User: What is the target, and where does the antibody sit on it?

Expert: The target is a bacterial DUF5615 domain-containing protein, possibly just one domain of it. The antibody Fv is modelled against a mostly helical patch, centred on a helix near the N-terminus. All structures and binding outcomes here are computed rather than measured.

User: These are the sequences, numbered sequentially along each chain rather than by an antibody scheme.

Target: MKFLADENVPLPSAVLLRHLGWNVRHIAEDCPSEKDSAVMKIARDEERILITFDRDYGELIFKRMLPSPAGIIYLRFEPYYPSEAGEIIAGLIETGKINFMGKFTVIRNDGHIRQRPLPV

Starting Fv: VH: QVQLKQSGAELVRPGASVKLSCKASGYTFTSSLINWLKKRPGQGLEWIARIYPKNGKAYYNENFKDKATLTAEKSSSNVYMQLSSLTSEDSAVYFCARTGEFYDPDLPLTLEVWGTGTTVTVSS VL: DIVMTQSQKFMSTSGGDRVSITCKTSQNVYNFVAWFQQKPGQSPKLLIYSNTNRYTGVSDRFTGSGSGTEFIFTISYAQSEDLADYFCHQSYDAVLTFGAGTKLELK

Folding the sequences together gives this model.
């Protein structure tokens, strides 16, 4: 699995995932502030699962029908510390029970996870 | 009090293997990463590998993948590094070092706490 | 691998002077820079993390600064207990790398 962390994801979460062996890009590392549609195009072209705190990606996918990346992880909570997103994602993968590929995944602070297939 | 206690000095023959230990105490063993570093006189530190004790997975510097093997024992809060096929180039002080715990706002990727070091001498 | 270069192997102090050690990186490491002190026969001690933050218990005489690919560690007035090796480190990459170190010596 390959990931793309949106600009609103703290860089320590992306770096933690790298230290745990995943291929992770972060938008702020080589791109100035990009529009959401441009971020989705990068994730799609590189076959990456997008990680974001931005609710607007749901509209781009399900209302505006923009082409989907490999997956979307929407973090619907206020992070308590910078590496929290990375730790949560790593923990979910470790369970072996969650597949992020082809899914729009919503993760809430109360532990609830909802997944919805991305449109073809 | 957070501590990493390392095993004592080793004097070994070329071609042998050695297993170094690093005992963690004073924190939640599964909430951080443990790294191993090599220090030879007149040289900078070299990163060997890291282990995530929660799942026992280790990640190696390419230069050490055929030299070092890391394991973790959750029940005793020990991390081990086995060095194989020893040569004079392996004579060094070896450190274990723990990152800050993941919940830490600033330190989860910083080598915060260091072990006491283990001197390995490969003779003759 | 990200190369961490400390061009000064040795620095001298007569005590009370300002000492600055430079670390250059082969690429941007953002603020994932730490500075360590090591005395003979001892483990490294963390002084500065995240480029500019002092670790708990570290004297305010020690500061970190810089950005991008050039980072600076400063002792505002050097004391005899500061005679040690000092080295930079990056944790931005999965492969951790270290500067070769700068030995602070008495003039």
């Amino acid at each position: 699995m390959k990931f793309l962390a949106d600009e609103n994801v703290p860089l320590p979460s992306a770096v933690l995932l790298r230290h745990l062996g995943w291929n992770v890009r972060h938008i702020a590392e080589d791109c100035p502030s990009e529009k959401d549609s441009a971020v989705m195009k990068i994730a799609r072209d590189e076959e990456r699962i997008l990680i974001t705190f931005d609710r607007d990606y749901g509209e781009l996918i399900f209302k505006r029908m923009l082409p989907s990346p490999a997956g979307i992880i929407y973090l619907r909570f206020e992070p308590y510390y910078p590496s929290e997103a990375g730790e949560i994602i790593a923990g979910l993968i470790e369970t072996g029970k969650i597949n992020f590929m082809g899914k729009f995944t919503v993760i809430r602070n109360d532990g609830h996870i909802r997944q919805r297939p991305l449109p073809v | 009090q957070v501590q990493l206690k390392q095993s004592g000095a080793e004097l070994v023959r070329p071609g042998a293997s050695v297993k170094l230990s690093c005992k963690a105490s004073g924190y939640t063993f599964t909430s951080s990463l443990i790294n191993w570093l090599k220090k030879r006189p007149g040289q900078g530190l070299e990163w060997i590998a890291r282990i995530y004790p929660k799942n026992g997975k280790a990640y190696y510097n390419e230069n050490f993948k055929d030299k070092a093997t890391l394991t973790a024992e959750k029940s005793s809060s020990n991390v081990y590094m086995q060095l194989s096929s020893l040569t004079s180039e392996d004579s060094a002080v070896y450190f274990c070092a723990r990152t800050g715990e993941f919940y830490d706002p600033d330190l989860p990727l910083t080598l915060e706490v260091w072990g006491t070091g283990t001197t390995v001498t490969v003779s003759s | 691998d990200i190369v961490m270069t400390q061009s000064q192997k040795f620095m001298s102090t007569s005590g009370g002077d300002r000492v600055s050690i430079t670390c250059k990186t082969s690429q941007n490491v953002y603020n994932f820079v730490a500075w360590f002190q090591q005395k003979p026969g001892q483990s490294p001690k963390l002084l500065i993390y995240s480029n500019t933050n002092r670790y708990t218990g570290v004297s305010d005489r020690f500061t970190g600064s810089g950005s991008g690919t050039e980072f600076i560690f400063t002792i505002s007035y050097a004391q005899s207990e500061d005679l040690a090796d000092y080295f930079c480190h990056q944790s931005y990459d999965a492969v951790l790398t270290f500067g070769a170190g700068t030995k602070l010596e008495l003039k």

The first variant combines VH Y59R and VH F102A. Tyr59 lies against target Leu20 and Gly21 and hydrogen-bonds to the Leu20 backbone. Phe102 touches target Leu16 and Glu87, with a backbone hydrogen bond to Ser83. What do these edits do to binding?

Expert: They are predicted to impair it. The pose shifts: Arg59 meets target Met65 and Pro119, Ala102 finds no stable partner, and VH Leu109 loses target His19. Both rings probably help seat the antibody on the helix, though their contributions cannot be separated. The starting Fv remains the working design.

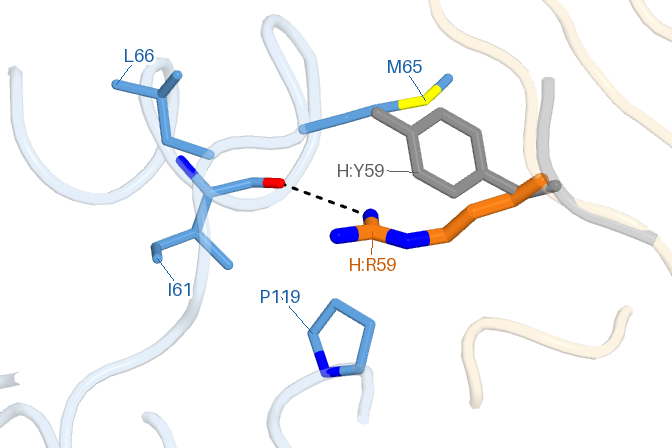
VH Y59R near target Ile61, Met65, Leu66 and Pro119, with the old binder laid onto the new pose, the old side chain gray, the new one orange and target residues blue. Dashes in these pictures mark polar contacts in a single prediction; a bond that most other predictions lack is treated as absent in the text.

User: Next come VH Y103K and VL D93G. Tyr103 rests on target Tyr81, and the Asp93 backbone hydrogen-bonds to target His19. Is this a downgrade?

Expert: No, a predicted upgrade, and both edits enter the working design. Lys103 and Gly93 keep those contacts, while VL Tyr92 gains a backbone hydrogen bond to target Arg18. Glycine may let CDR-L3 settle closer, or the added net positive charge may suit the site's glutamates. Neither edit can be credited alone.

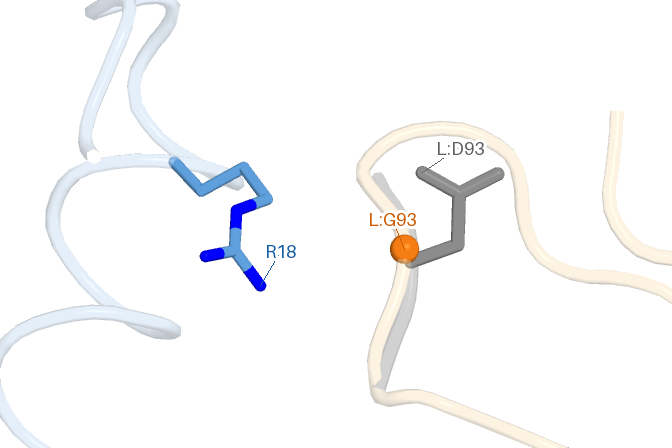
VL D93G beside target Arg18.

User: VH Lys54 only grazes target Glu94, and VH Lys103 lies on target Tyr81. What is the expected outcome of K54R with K103D?

Expert: Binding is likely impaired, so neither is kept. Arg54 forms a salt bridge with Glu94, and Asp103 still touches Tyr81, so the contacts do not explain the loss. A carboxylate may be unwelcome on this partly acidic surface, but either edit could be responsible.

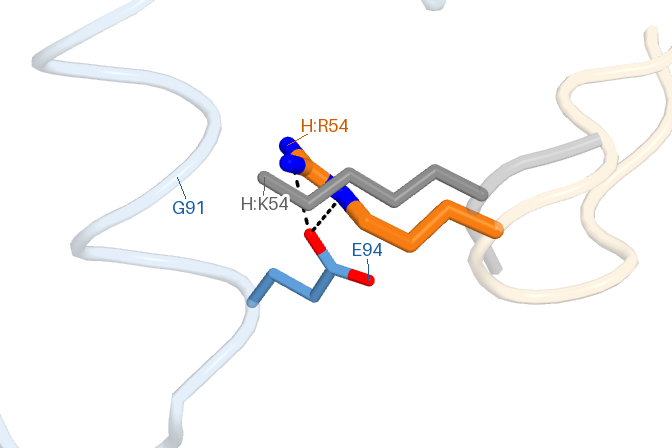
VH K54R with target Gly91 and Glu94.

User: VH Arg50 leans on target His19 and hydrogen-bonds to its backbone, while VL Ala94 brushes target Arg18 and His19. Is binding enhanced by VH R50F with VL A94S?

Expert: No, predicted binding is greatly diminished, and the pair is dropped. The antibody cannot be placed reliably, so there are no new contacts to read. Phenylalanine cannot supply arginine's hydrogen bond, a plausible cause, although the serine may contribute.

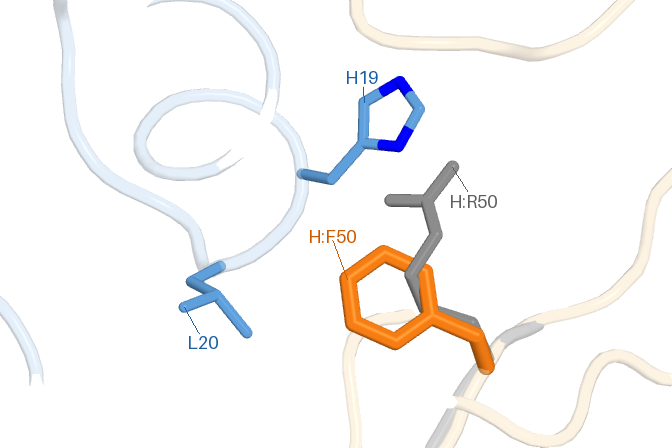
VH R50F, laid onto the earlier design's pose, near target His19 and Leu20.

User: VH Leu33 touches target Leu20, and VH Leu109 covers target Pro12, Val15, Leu16 and His19. What do L33F and L109F do together?

Expert: They are predicted to enhance binding, and both join the working design. Phe33 reaches Leu16 and His19 as well as Leu20, and Phe109 keeps the leucine's partners. The larger rings probably fill the space against this mostly nonpolar helix face more completely, though the gain belongs to the pair.

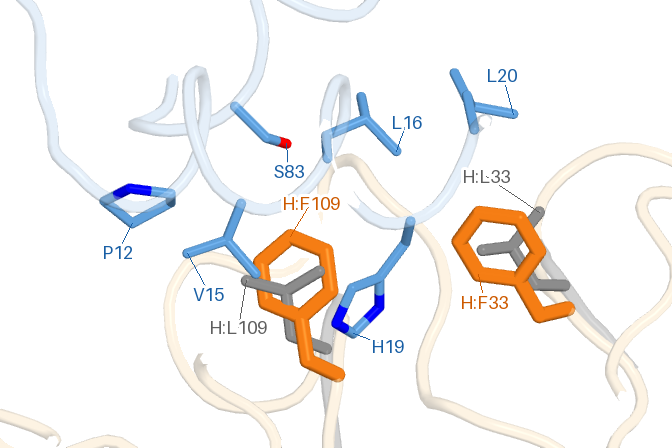
VH L33F and L109F with target Pro12, Val15, Leu16, His19, Leu20 and Ser83.

User: VH Tyr52, in CDR-H2, sits against target Leu20. Should Y52E count as a downgrade?

Expert: Yes, a large predicted downgrade, so Tyr52 stays. The antibody adopts a different pose, in which Glu52 just skims target Glu78. A charged side chain is presumably a poor replacement for a ring covering a leucine.

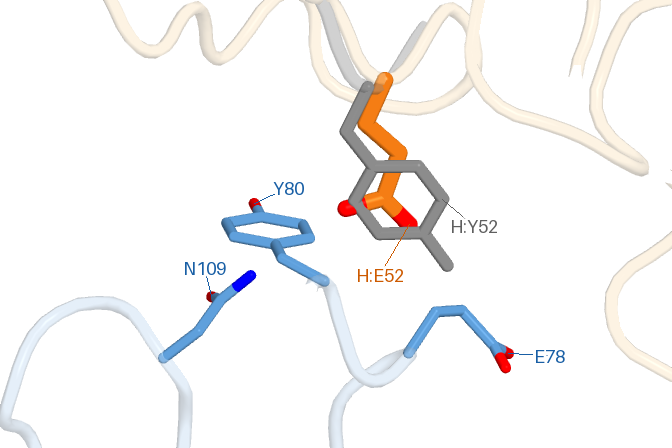
VH Y52E near target Glu78, Tyr80 and Asn109, with the old binder laid onto the new pose.

User: What is expected if that same tyrosine against Leu20 takes the edit Y52H?

Expert: Binding is likely impaired, and the edit is set aside. The pose again differs, with His52 hydrogen-bonding to target Glu78 and touching Tyr80. A smaller, more polar ring seems unable to hold the Leu20 contact.

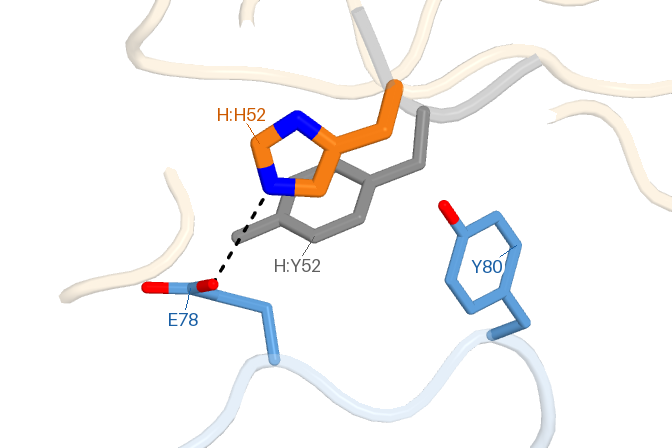
VH Y52H near target Glu78 and Tyr80, with the old binder laid onto the new pose.

User: In the working design, VL Ala94 touches target Arg18. Does A94W enhance binding?

Expert: No, predicted binding is diminished, so alanine stays. Trp94 spreads over target Arg18, His19 and Gly21, but VL Tyr30 loses its hydrogen bond to the target Glu29 backbone. The bulky ring may nudge the light chain out of position despite its wider reach.

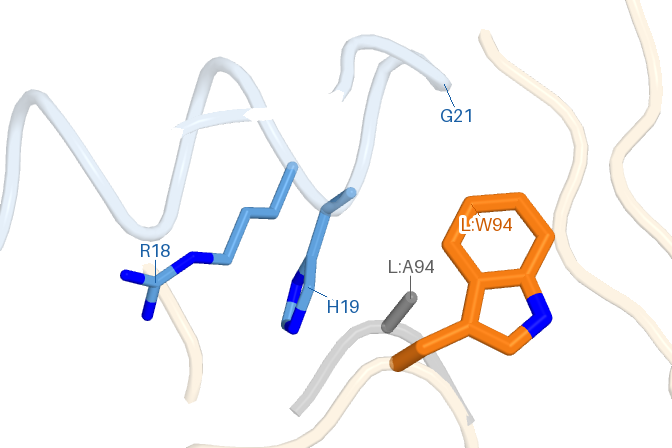
VL A94W with target Arg18, His19 and Gly21.

User: VL Ser91 hydrogen-bonds to target His19 through its backbone. What does S91R do?

Expert: It is predicted to impair binding severely and is not kept. The backbone bond survives, so the contacts offer no explanation. A long, charged side chain may be hard to accommodate so near the centre of the interface.

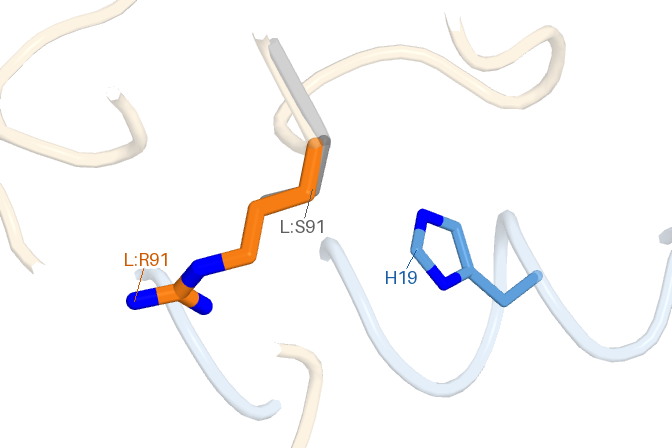
VL S91R beside target His19.

User: VH Pro105 lightly touches target Pro82. VL Tyr92 lies against target Val15 and Glu29, hydrogen-bonding to Glu29 and, through its backbone, to Arg18. Is VH P105I with VL Y92M a downgrade?

Expert: Yes, a large predicted one, and both are discarded. Ile105 has no lasting contact, Met92 touches only target Pro12, and VL Tyr30 loses Glu29. Removing the well-connected Tyr92 is the likelier cause, though this variant does not isolate it.

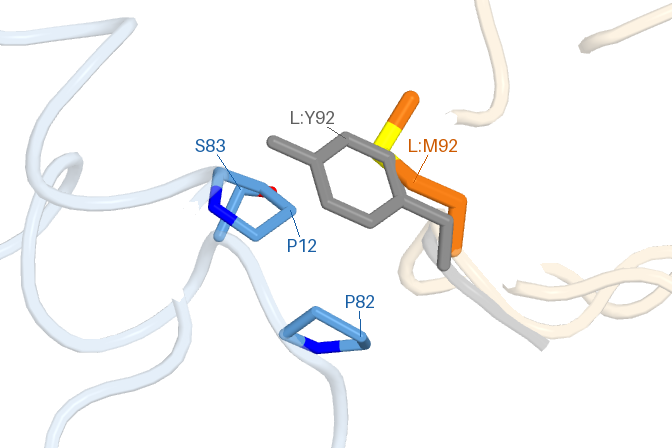
VL Y92M with target Pro12, Pro82 and Ser83, the old binder laid onto the new pose.

User: VH Phe109 covers target Pro12, Val15, Leu16 and His19, and the VL Gly93 backbone bonds to His19. What is expected from VH F109Y with VL G93E?

Expert: Binding is likely far weaker, so the working design stands. Tyr109 keeps its neighbours and adds a hydrogen bond to the target Pro12 backbone. Glu93 keeps the His19 bond, but VL Tyr92 loses target Val15. Burying a hydroxyl, or putting an acid in place of the flexible glycine, may cost more than the new bond returns.

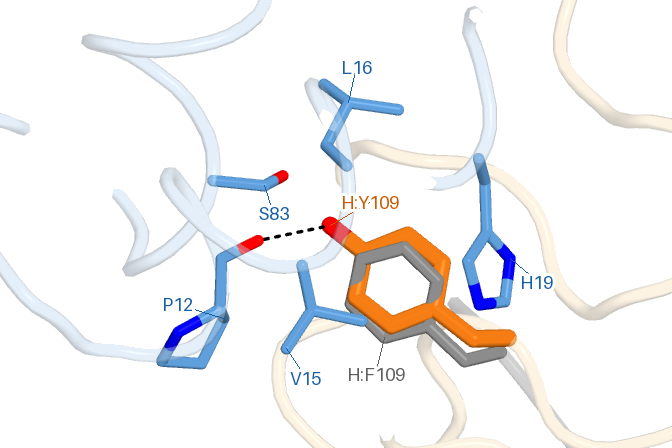
VH F109Y with target Pro12, Val15, Leu16, His19 and Ser83.

User: Returning to VH Tyr52 against target Leu20, does Y52F enhance binding?

Expert: No, predicted binding is essentially unaltered, and tyrosine is retained. Phe52 makes the same Leu20 contact. Alongside the glutamate and histidine results, this suggests that the hydrophobic ring matters and the hydroxyl is dispensable.

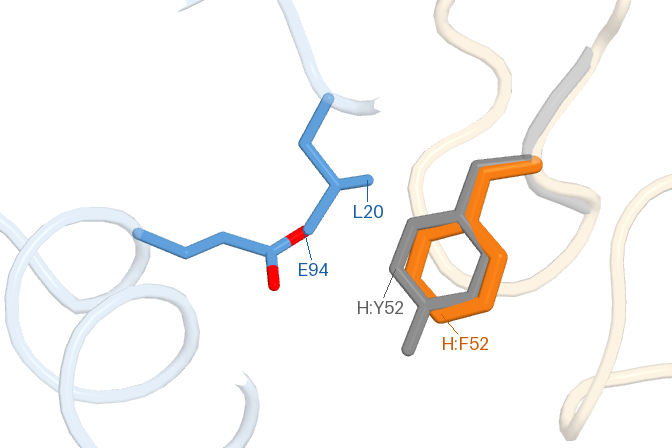
VH Y52F with target Leu20 and Glu94.

User: What does VH F109Y do alone, where phenylalanine covers target Pro12, Val15, Leu16 and His19?

Expert: It is predicted to impair binding severely, with no dependable placement of the antibody, so Phe109 stays. The edit is thus damaging without VL G93E. Since leucine and phenylalanine both fit here, the spot probably needs a wholly nonpolar side chain.

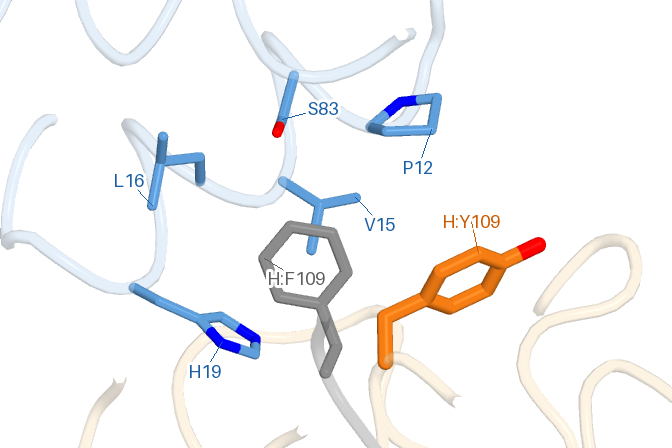
VH F109Y, laid onto the earlier design's pose, near target Pro12, Val15, Leu16, His19 and Ser83.

User: VH Pro105 has only that faint contact with target Pro82. Is P105F a downgrade?

Expert: No, it is predicted to be a lateral move, and proline is kept. Phe105 lies against target Tyr81 and Pro82, while VL Tyr30 loses its contacts with target Glu29. The gain and loss may cancel, or neither may matter much.

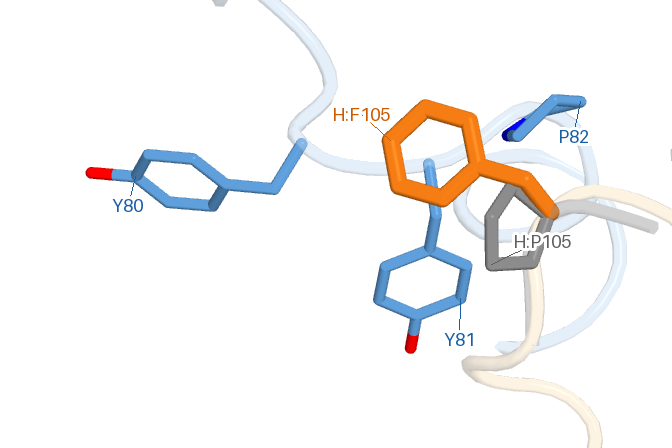
VH P105F with target Tyr80, Tyr81 and Pro82.

User: VL Tyr30 touches target Leu11 and Glu29 and hydrogen-bonds to the backbones of Ala28 and Glu29. What is the expected outcome of Y30F?

Expert: Binding is likely improved, and the edit joins the working design. Phe30 gives up the hydrogen bonds and nestles against Leu11, Ala28 and Glu29. Those bonds may not have repaid the cost of stripping water from the hydroxyl, leaving the plain ring a better fit.

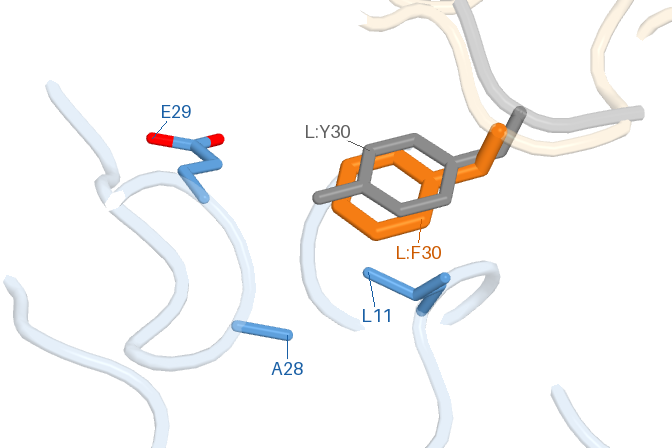
VL Y30F with target Leu11, Ala28 and Glu29.

User: Which design is best overall?

Expert: The one carrying VH L33F, Y103K and L109F with VL Y30F and D93G. It is predicted to bind far better than the start, with a confidently modelled interface.

Final Fv: VH: QVQLKQSGAELVRPGASVKLSCKASGYTFTSSFINWLKKRPGQGLEWIARIYPKNGKAYYNENFKDKATLTAEKSSSNVYMQLSSLTSEDSAVYFCARTGEFKDPDLPFTLEVWGTGTTVTVSS VL: DIVMTQSQKFMSTSGGDRVSITCKTSQNVFNFVAWFQQKPGQSPKLLIYSNTNRYTGVSDRFTGSGSGTEFIFTISYAQSEDLADYFCHQSYGAVLTFGAGTKLELK

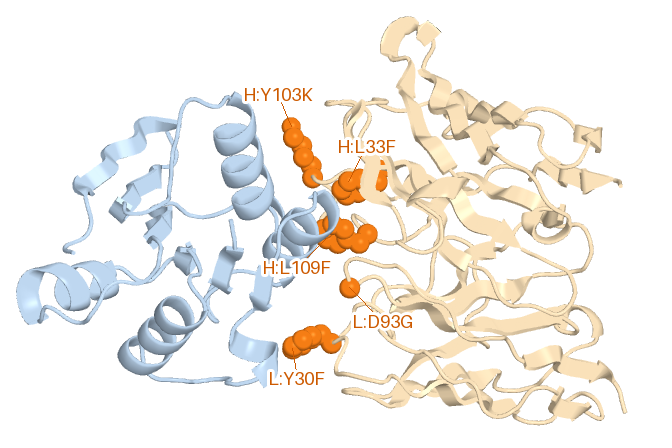
The whole final complex, with the target pale blue, the binder pale orange and the side chains that differ from the start as orange spheres.

User: What does this target want from a binder?

Expert: The predictions favor hydrophobic rings over the target surface formed by Leu11, Pro12, Val15, Leu16, His19 and Leu20. That means phenylalanine at VH 33, VH 109 and VL 30, tyrosine or phenylalanine at VH 52, and probably keeping VH Tyr59, VH Phe102 and VL Phe32, the last of which is untested.

The modelled polar contacts centre on target His19, held by VH Arg50 and the backbones of VL 91 and 93, and on target Arg18 and Glu29, held by VL Tyr92. Small residues appear to suit VL 91, 93 and 94. Lysine is favored at VH 103 by target Tyr81, though only as part of a pair of edits.

The predictions argue against a hydroxyl at VH 109, glutamate or histidine at VH 52, and bulky side chains at VL 91 or 94. An extra hydrogen bond, salt bridge or patch of contact does not by itself improve predicted binding here.